# Tuning an antibody against an Anoxybacillus iron-sulfur cluster biosynthesis protein

The starting design was an antibody Fv, modelled against an iron-sulfur cluster biosynthesis family protein from Anoxybacillus. All structures and binding outcomes here were computed, not measured.

Target sequence: MIITNEAKEALKEILKEYGKTGIRFSAADNTPVALSLDAPEATDRVEIINGIQVAMDEQALVLLEQVTLDVEETEEGLQLVLVGG

Starting design: VH: QVQLQESGPGLVKPSETLSLTCTVSGFSIRGHYWSWIRQPPGKGLEWIGYIHSDGSTNFHSPLKSRVTISVDTSKNQFSLKLSSVTAADTAVYYCAKIGFIEYIGGPPSGYFEYWGQGTLVTVSS VL: DIQMTQSPSSLSASVGDRVTITCRASENIGRTLAWYQQKQGKAPKLLLYAVDRLADGVPSRFSGSGSGTDYTLTISSLQPEDFATYFCQHAYYYTFTFGQGTKLEIK

Co-folded model of the target and the binder:
């Protein structure tokens, strides 16, 4: 997984606002993976990616191998986006 | 340069199994979704199914009972087998790479980013 | 399964015209829509994804809009190389269906 510099800066502001130290990805039913600010679970792989602490469950680790976390400016503000391919 | 290339027999007899391989070059197959699509001559496009490099699959519901898609990451290849073919299975077969974009909290938007050139498979006696 | 219906099935236009092709899904697809161009004897080429995002190397005269069930491809000023068949495609939860195609011909 790659985190862009733009996404890193957006994540730093989010983590500061909510008093959290990192992000967590887990497998979900309605999307390949879900992003949360939850603490790592015991079985997660935890990595520092572009200065961001990232926890991934077993399925998310595989699904995110070639995925980029980016940020995009929309009419409603900055939104986090996953880009594969 | 990402390139996809279909290979396999161009002629298959009715009731037999159509078998194709897609070779990916200039790009690793790992961590991505890969698809087969077909187009009967003079007609529209029909999605057949996909495979992720982890082996997970999904198929077009009407074809599901006859379709197998597999991946060989060591060869950077994925393949299609379509069993019990009839004349209705005559088509140009494409392999493609699936790209996606997902805004966090929304559904993923998948698309066929790169296509092979296609190979005609004719089902005939 | 979600059905995708394109309108019109065929269209004649002149170089320089503004062209609009529509795509209707049988249910809400949440902006999971892509457009492809296919010239005779060639593989389809991605034009737009996620409704309104241009693929790499696609001219800015191509644009997309829509939401819910109704989506539109627009070519703002038709060029000679734009005569082709156009397909829409949805990707709701990694199930894919194409529209039947719209043939764009020179007038």
């Amino acid at each position: 997984m790659i985190i862009t510099n733009e996404a890193k800066e957006a994540l730093k502001e989010i983590l500061k606002e909510y008093g959290k130290t990192g992000i967590r990805f887990s497998a979900a039913d309605n999307t390949p993976v879900a992003l949360s600010l939850d603490a790592p679970e015991a079985t997660d792989r935890v990595e520092i990616i572009n200065g961001i602490q990232v926890a991934m469950d077993e399925q998310a680790l595989v699904l995110l191998e070639q995925v980029t976390l980016d940020v995009e400016e929309t009419e409603e503000g900055l939104q986090l986006v996953l880009v594969g391919g | 340069q990402v390139q996809l290339q279909e290979s396999g027999p161009g002629l298959v007899k009715p009731s037999e199994t159509l078998s194709l391989t897609c070779t990916v070059s200039g790009f690793s197959i790992r961590g991505h979704y890969w698809s087969w699509i077909r187009q009967p001559p003079g007609k529209g496009l029909e999605w057949i199914g996909y495979i992720h490099s982890d082996g997970s699959t999904n198929f077009h519901s009407p074809l599901k009972s006859r379709v197998t898609i597999s991946v060989d990451t060591s060869k950077n290849q994925f393949s299609l087998k379509l069993s019990s073919v009839t004349a209705a299975d005559t088509a140009v077969y494409y392999c493609a790479k699936i790209g996606f974009i997902e805004y966090i909290g929304g559904p993923p938007s998948g698309y066929f980013e790169y296509w092979g050139q296609g190979t005609l498979v004719t089902v005939s006696s | 399964d979600i059905q995708m219906t394109q309108s019109p099935s065929s269209l004649s236009a002149s170089v320089g015209d503004r062209v609009t092709i529509t795509c209707r899904a049988s249910e809400n697809i949440g902006r999971t829509l892509a457009w492809y161009q296919q010239k005779q004897g060639k593989a389809p080429k991605l034009l737009l994804y996620a409704v309104d995002r241009l693929a790499d190397g696609v001219p800015s005269r191509f644009s997309g809009s829509g939401s819910g069930t109704d989506y539109t491809l627009t070519i703002s000023s038709l060029q000679p190389e734009d005569f082709a068949t156009y397909f829409c495609q949805h990707a709701y939860y990694y199930t894919f269906t194409f529209g039947q195609g719209t043939k764009l011909e020179i007038k």

Heavy-chain residues carry the prefix H:, light-chain residues carry L:, and target residues have no prefix. Numbering runs sequentially along each chain.

CDR-H3 lay along the target's C-terminal strand, with H:F100, H:E102 and H:I104 making backbone hydrogen bonds to G84, L82 and L80. CDR-H2 rested against helix residues V62 and L63. The light chain touched loop residues N30 and P32 and formed a salt bridge to E72. Each variant was built on the running best, initially this design.

## H:Y103T

With H:Y103T, predicted binding deteriorated sharply versus the running best. This CDR-H3 tyrosine had hydrogen-bonded to E72 and packed against E72 and V81. With threonine, the complex could not be placed reliably. Threonine keeps a hydroxyl, but probably lacks the reach and surface to do both jobs.

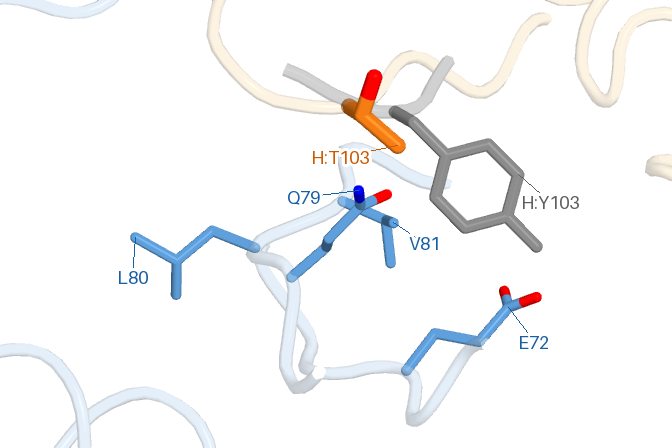
H:Y103T beside E72, Q79, L80 and V81, with the old side chain gray, the new one orange and target residues blue. The close-ups each come from a single predicted structure, whose polar contacts are dashed; the discussion ignores those that don't recur across predictions.

## H:F100M

Versus the running best, H:F100M was predicted to bind worse. The phenylalanine had nestled against V67, L82 and G84. Methionine kept the backbone hydrogen bond to G84 but lost that packing, and H:K97 lost touch with G85. A flexible chain seems a poor substitute for a broad, rigid ring here.

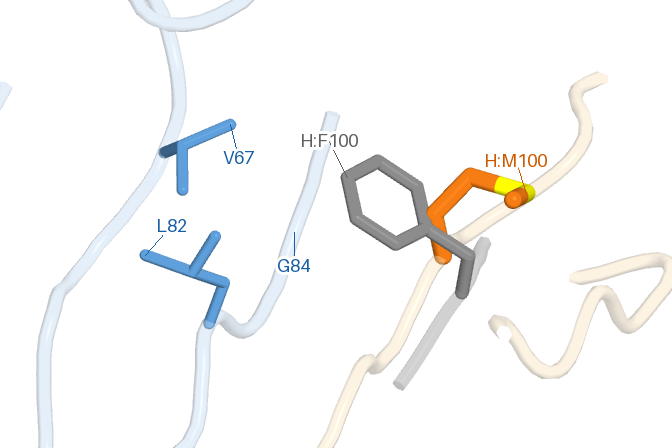
H:F100M with V67, L82 and G84.

## H:E102Y and L:Y94L

Relative to the running best, H:E102Y with L:Y94L was expected to bind better, and both changes were carried forward. The glutamate had hydrogen-bonded to T31. Tyrosine instead packed against T31, P32 and L82, keeping the backbone bond to L82. In CDR-L3, leucine gave up the contact L:Y94 had made with P32, while H:F100 gained one and H:K97 left G85. A ring plausibly suits this largely nonpolar patch, though the credit cannot be divided between the changes.

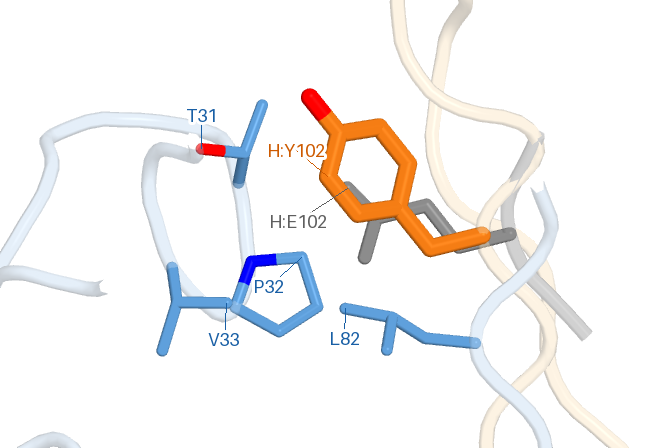
H:E102Y with T31, P32, V33 and L82.

## H:Y102I

Introduced into the running best, H:Y102I produced a large loss in predicted binding. Isoleucine held on to P32, L82 and the backbone bond, but missed T31. H:F100 also lost P32, and new contacts from H:Y33 to L63 and H:K97 to G85 did not compensate. Being hydrophobic was apparently not enough without the ring's span.

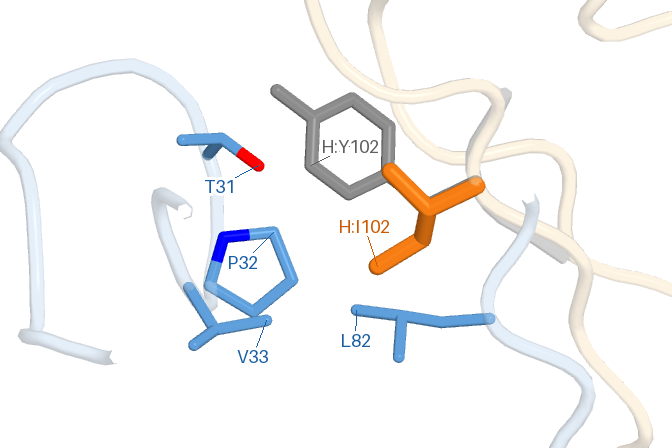
H:Y102I with T31, P32, V33 and L82.

## H:Y111R and L:Y93R

In the modelled complex, H:Y111R with L:Y93R strongly reduced affinity. H:Y111, late in CDR-H3, had only grazed G84, while L:Y93 in CDR-L3 had packed against N30. Neither arginine found a lasting contact. Losing the N30 packing may have mattered, as may replacing rings that could support the antibody's own loops.

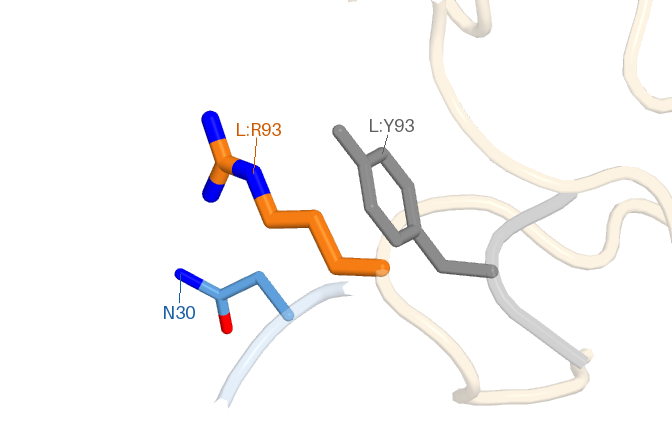
L:Y93R near N30.

## H:F100V and L:R53S

With H:F100V and L:R53S, computed binding fell far below the running best. The phenylalanine had touched P32, V67, L82, G84 and G85, and the CDR-L2 arginine had formed the salt bridge to E72. No dependable pose emerged. Valine is much smaller and serine is uncharged, so either change could have removed an anchor.

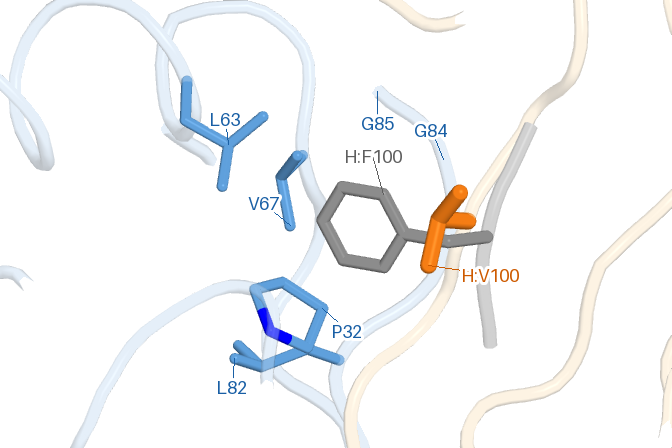
H:F100V laid onto the earlier design's pose, with P32, L63, V67, L82, G84 and G85.

## H:I104V and H:Y111R

Versus the running best, H:I104V with H:Y111R was predicted to bind worse. The isoleucine had packed against L35, L80 and L82. Valine, one carbon smaller, kept L35, L80 and the backbone bond but no longer reached L82. H:R111 again found no steady partner. A looser fit among the leucines is a plausible cost, although the arginine may share responsibility.

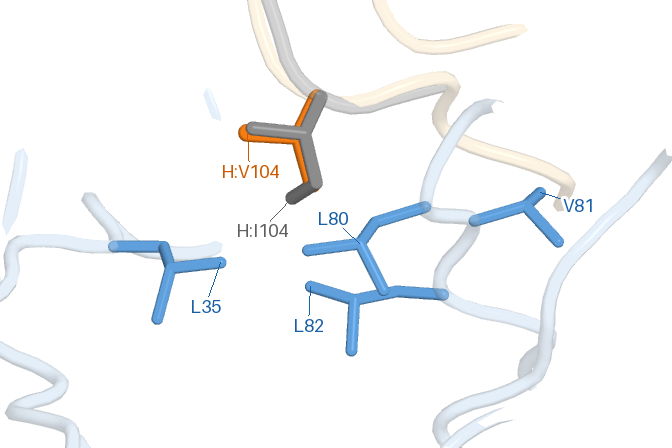
H:I104V with L35, L80, V81 and L82.

## L:R31T

Relative to the running best, L:R31T was expected to bind about the same, and it was not kept. Neither arginine nor threonine at this CDR-L1 position engaged the target consistently, which probably explains why removing the charge mattered so little.

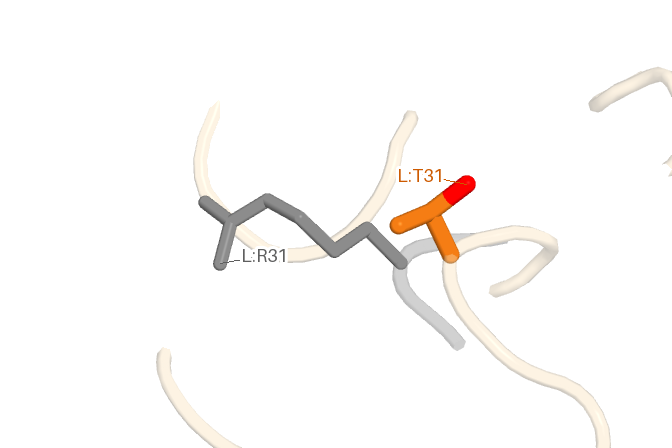
L:R31T, with the old binder laid onto the new pose and no target residue close enough to draw.

## H:F100N and L:R53L

Introduced together, H:F100N and L:R53L produced a steep loss in predicted binding, and the pose became uncertain. Asparagine put a small polar group where the ring had covered V67 and L82, while leucine could not form the salt bridge to E72. Both look like chemical mismatches, but their effects cannot be separated.

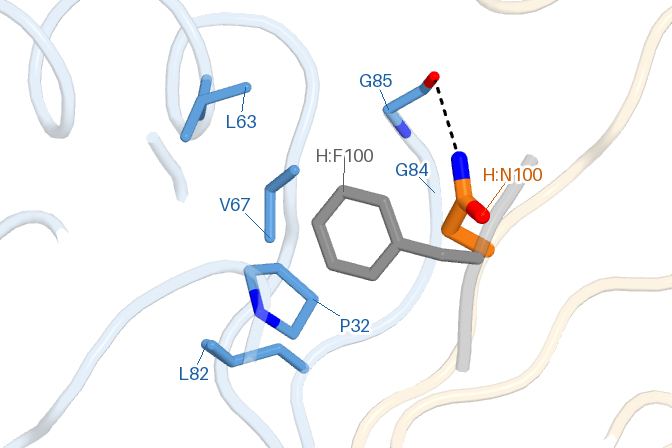
H:F100N with P32, L63, V67, L82, G84 and G85.

## H:F27Y and H:F100V

The combination of H:F27Y and H:F100V greatly reduced modelled affinity, again leaving no reliable pose. H:F27, in CDR-H1, had made no steady target contact, whereas H:F100 had made extensive ones. Losing that ring is the likelier cause, in keeping with the methionine result, though an indirect effect of H:F27Y remains possible.

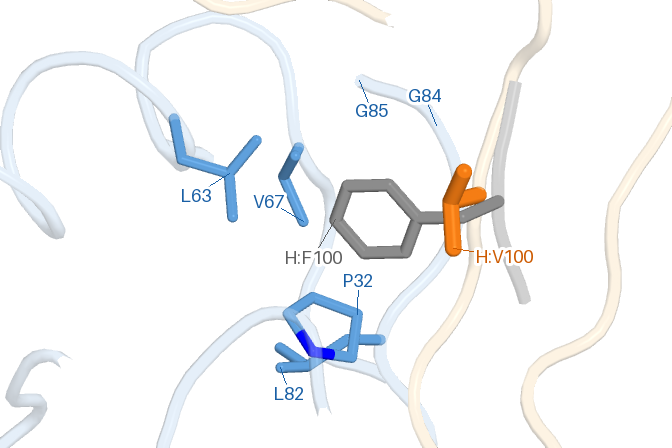
H:F100V laid onto the earlier design's pose, with P32, L63, V67, L82, G84 and G85.

## H:I101E

With H:I101E, predicted binding deteriorated severely. The isoleucine had lain across V81 and V83, on the opposite face of the strand from L80 and L82. Glutamate kept V83, lost V81 and brought a negative charge close to E72. Poorer packing and charge repulsion probably acted together.

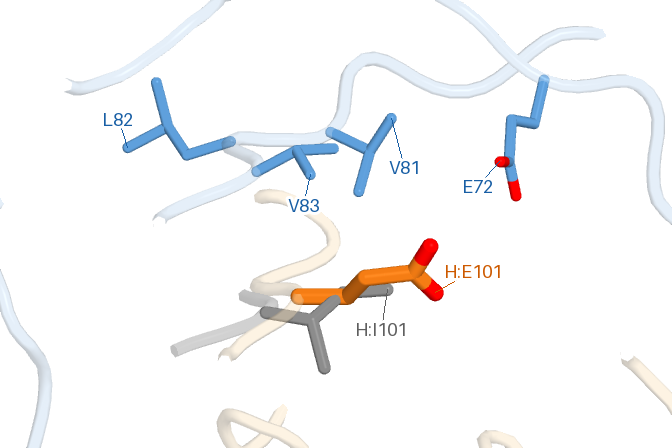
H:I101E with E72, V81, L82 and V83.

## H:H32D and H:Y102L

Versus the running best, H:H32D with H:Y102L was predicted to bind far worse. The CDR-H1 histidine had hydrogen-bonded to the backbone of G85, and the tyrosine had spanned T31, P32 and L82. The variant had no trustworthy pose. Aspartate may be unwelcome near the end of the target chain, and leucine offers less surface than tyrosine.

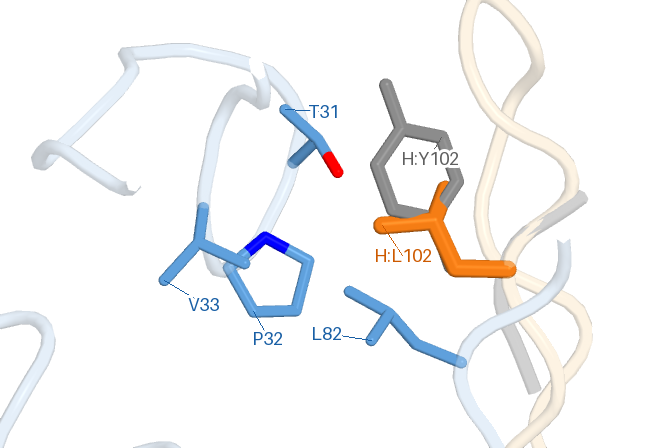
H:Y102L with T31, P32, V33 and L82.

## H:G31Y and H:I104T

Relative to the running best, H:G31Y with H:I104T was expected to bind much worse, and its placement was unresolved. The CDR-H1 glycine had just brushed V62 and L63, so a tyrosine might crowd that helix. Threonine, meanwhile, would bring a hydroxyl to the greasy cluster of L35, L80 and L82. Either could account for the loss.

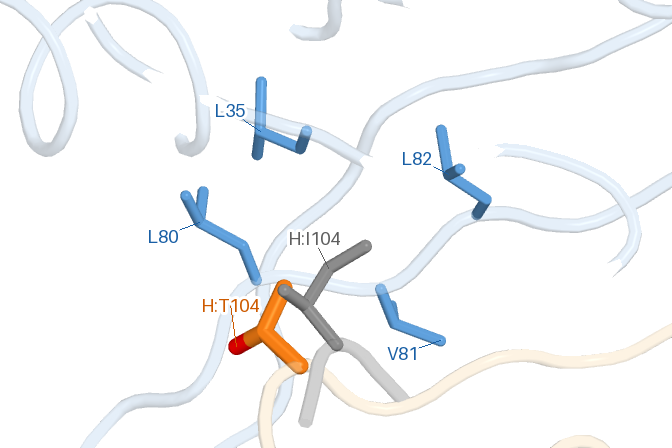
H:I104T with L35, L80, V81 and L82.

## H:I101W and H:Y103L

Introduced into the running best, H:I101W and H:Y103L produced a large drop in computed binding. Tryptophan kept V81 but traded V83 for E72. Leucine packed against T74, Q79 and V81, giving up the tyrosine's contact and hydrogen bond with E72. H:Y102 gained a hydrogen bond to the V33 backbone. The new contacts apparently could not replace the original fit along the strand.

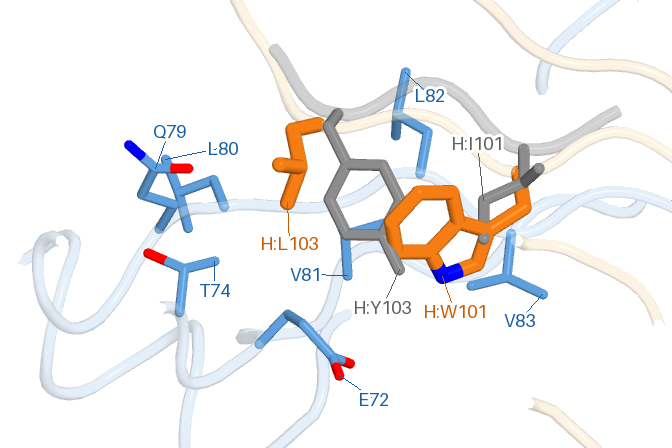
H:I101W and H:Y103L with E72, T74, Q79 and strand residues L80 to V83.

## L:R53K

In the modelled complex, L:R53K enhanced affinity, and it joined the running best. Lysine preserved arginine's salt bridge to E72, and H:K97 regained G85. That contact had also returned with H:Y102I, so the contacts do not really explain the gain.

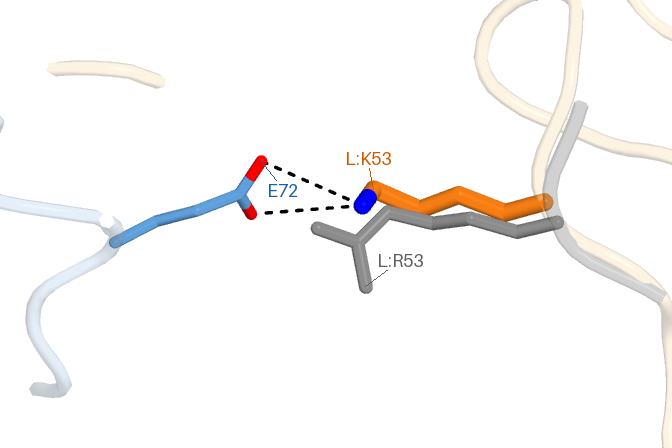
L:R53K and E72, with the old binder laid onto the new pose.

## H:G106I

With H:G106I, predicted binding fell steeply versus the running best. This CDR-H3 glycine had skimmed T31, and isoleucine made no stable contact. So small a difference hardly explains the result. Glycine can adopt backbone angles that isoleucine resists, and the loop may need that freedom to turn.

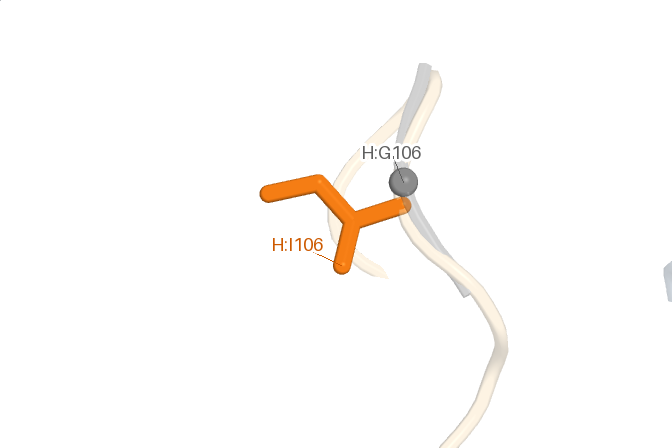
H:G106I, with no target residue close enough to draw.

## H:Y102L

Versus the running best, H:Y102L alone was predicted to bind far worse. Leucine kept the packing and backbone bond with L82 but lost both T31 and P32. Elsewhere, the salt bridge from H:R30 to E65 disappeared. Like isoleucine, leucine seemed unable to bridge the strand and the neighbouring loop as fully as tyrosine.

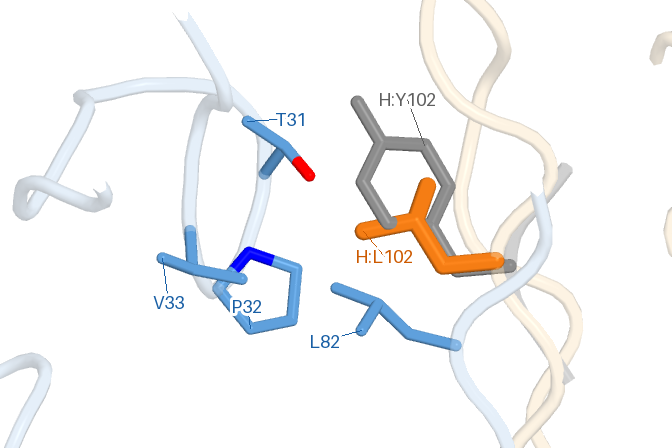
H:Y102L with T31, P32, V33 and L82.

## H:H32S and H:S56R

Relative to the running best, H:H32S with H:S56R was expected to bind better, and both changes were kept. The histidine had packed against Q66, whereas serine only grazed Q66 and G85. In CDR-H2, H:S56 had lacked a steady partner, but arginine reached the P32 backbone and formed a hydrogen bond. H:K97 lost G85 and H:Y103 lost Q79. The new bond is an appealing explanation, though neither change was tested alone.

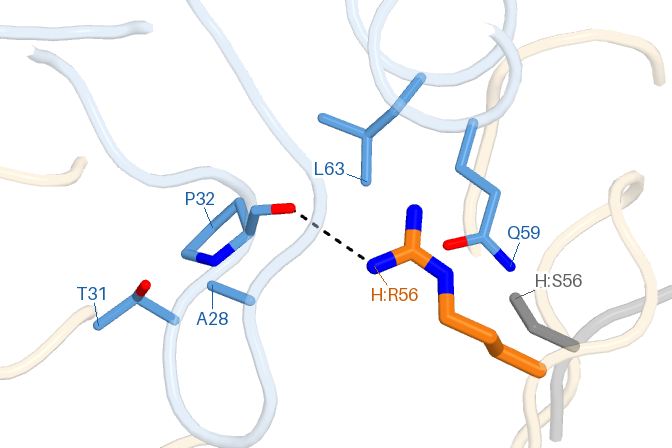
H:S56R with A28, T31, P32, Q59 and L63.

## The overall best design

The best design carried H:H32S, H:S56R, H:E102Y, L:R53K and L:Y94L. It was predicted to bind far better than the starting design, with a confidently modelled interface.

Final design: VH: QVQLQESGPGLVKPSETLSLTCTVSGFSIRGSYWSWIRQPPGKGLEWIGYIHSDGRTNFHSPLKSRVTISVDTSKNQFSLKLSSVTAADTAVYYCAKIGFIYYIGGPPSGYFEYWGQGTLVTVSS VL: DIQMTQSPSSLSASVGDRVTITCRASENIGRTLAWYQQKQGKAPKLLLYAVDKLADGVPSRFSGSGSGTDYTLTISSLQPEDFATYFCQHAYYLTFTFGQGTKLEIK

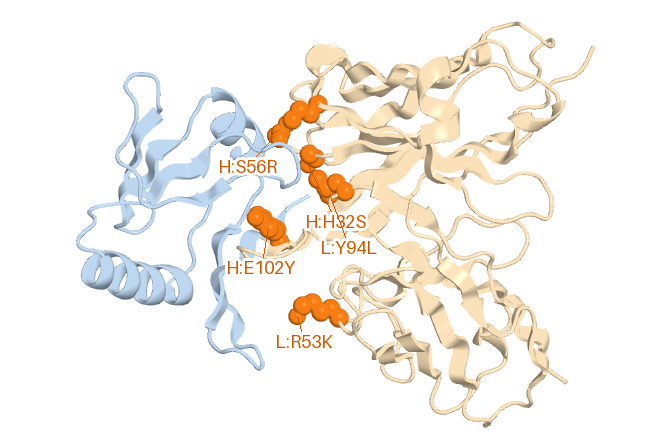
The whole final complex, with the target pale blue, the binder pale orange and side chains that differ from the start as orange spheres.

## What this target wants from a binder

The predictions favored a CDR-H3 that pairs its backbone with L80, L82 and G84 and covers both faces of that strand. On one face, they favored aromatic rings at H:F100 and H:Y102, reaching from L82 toward P32, with H:I104 filling the space among the leucines. On the other, they favored nonpolar H:I101 over V81 and V83, and H:Y103 combining packing with a hydrogen bond to E72.

Around this core, the best predicted design placed positive charges opposite glutamates: L:K53, preferred over arginine, at E72, and H:R30 at E65. H:Y33, H:H52 and H:D54 covered the helix at V62 and L63, while H:R56, H:P108 and L:Y93 engaged the loop from N30 to P32.

The predictions argued against replacing the CDR-H3 rings at the strand with smaller or aliphatic side chains, putting a negative charge beside E72, or swapping H:G106 for a bulky, branched residue. More tentatively, since these changes came in pairs, they also disfavored shrinking H:I104 or removing the positive charge at L:K53.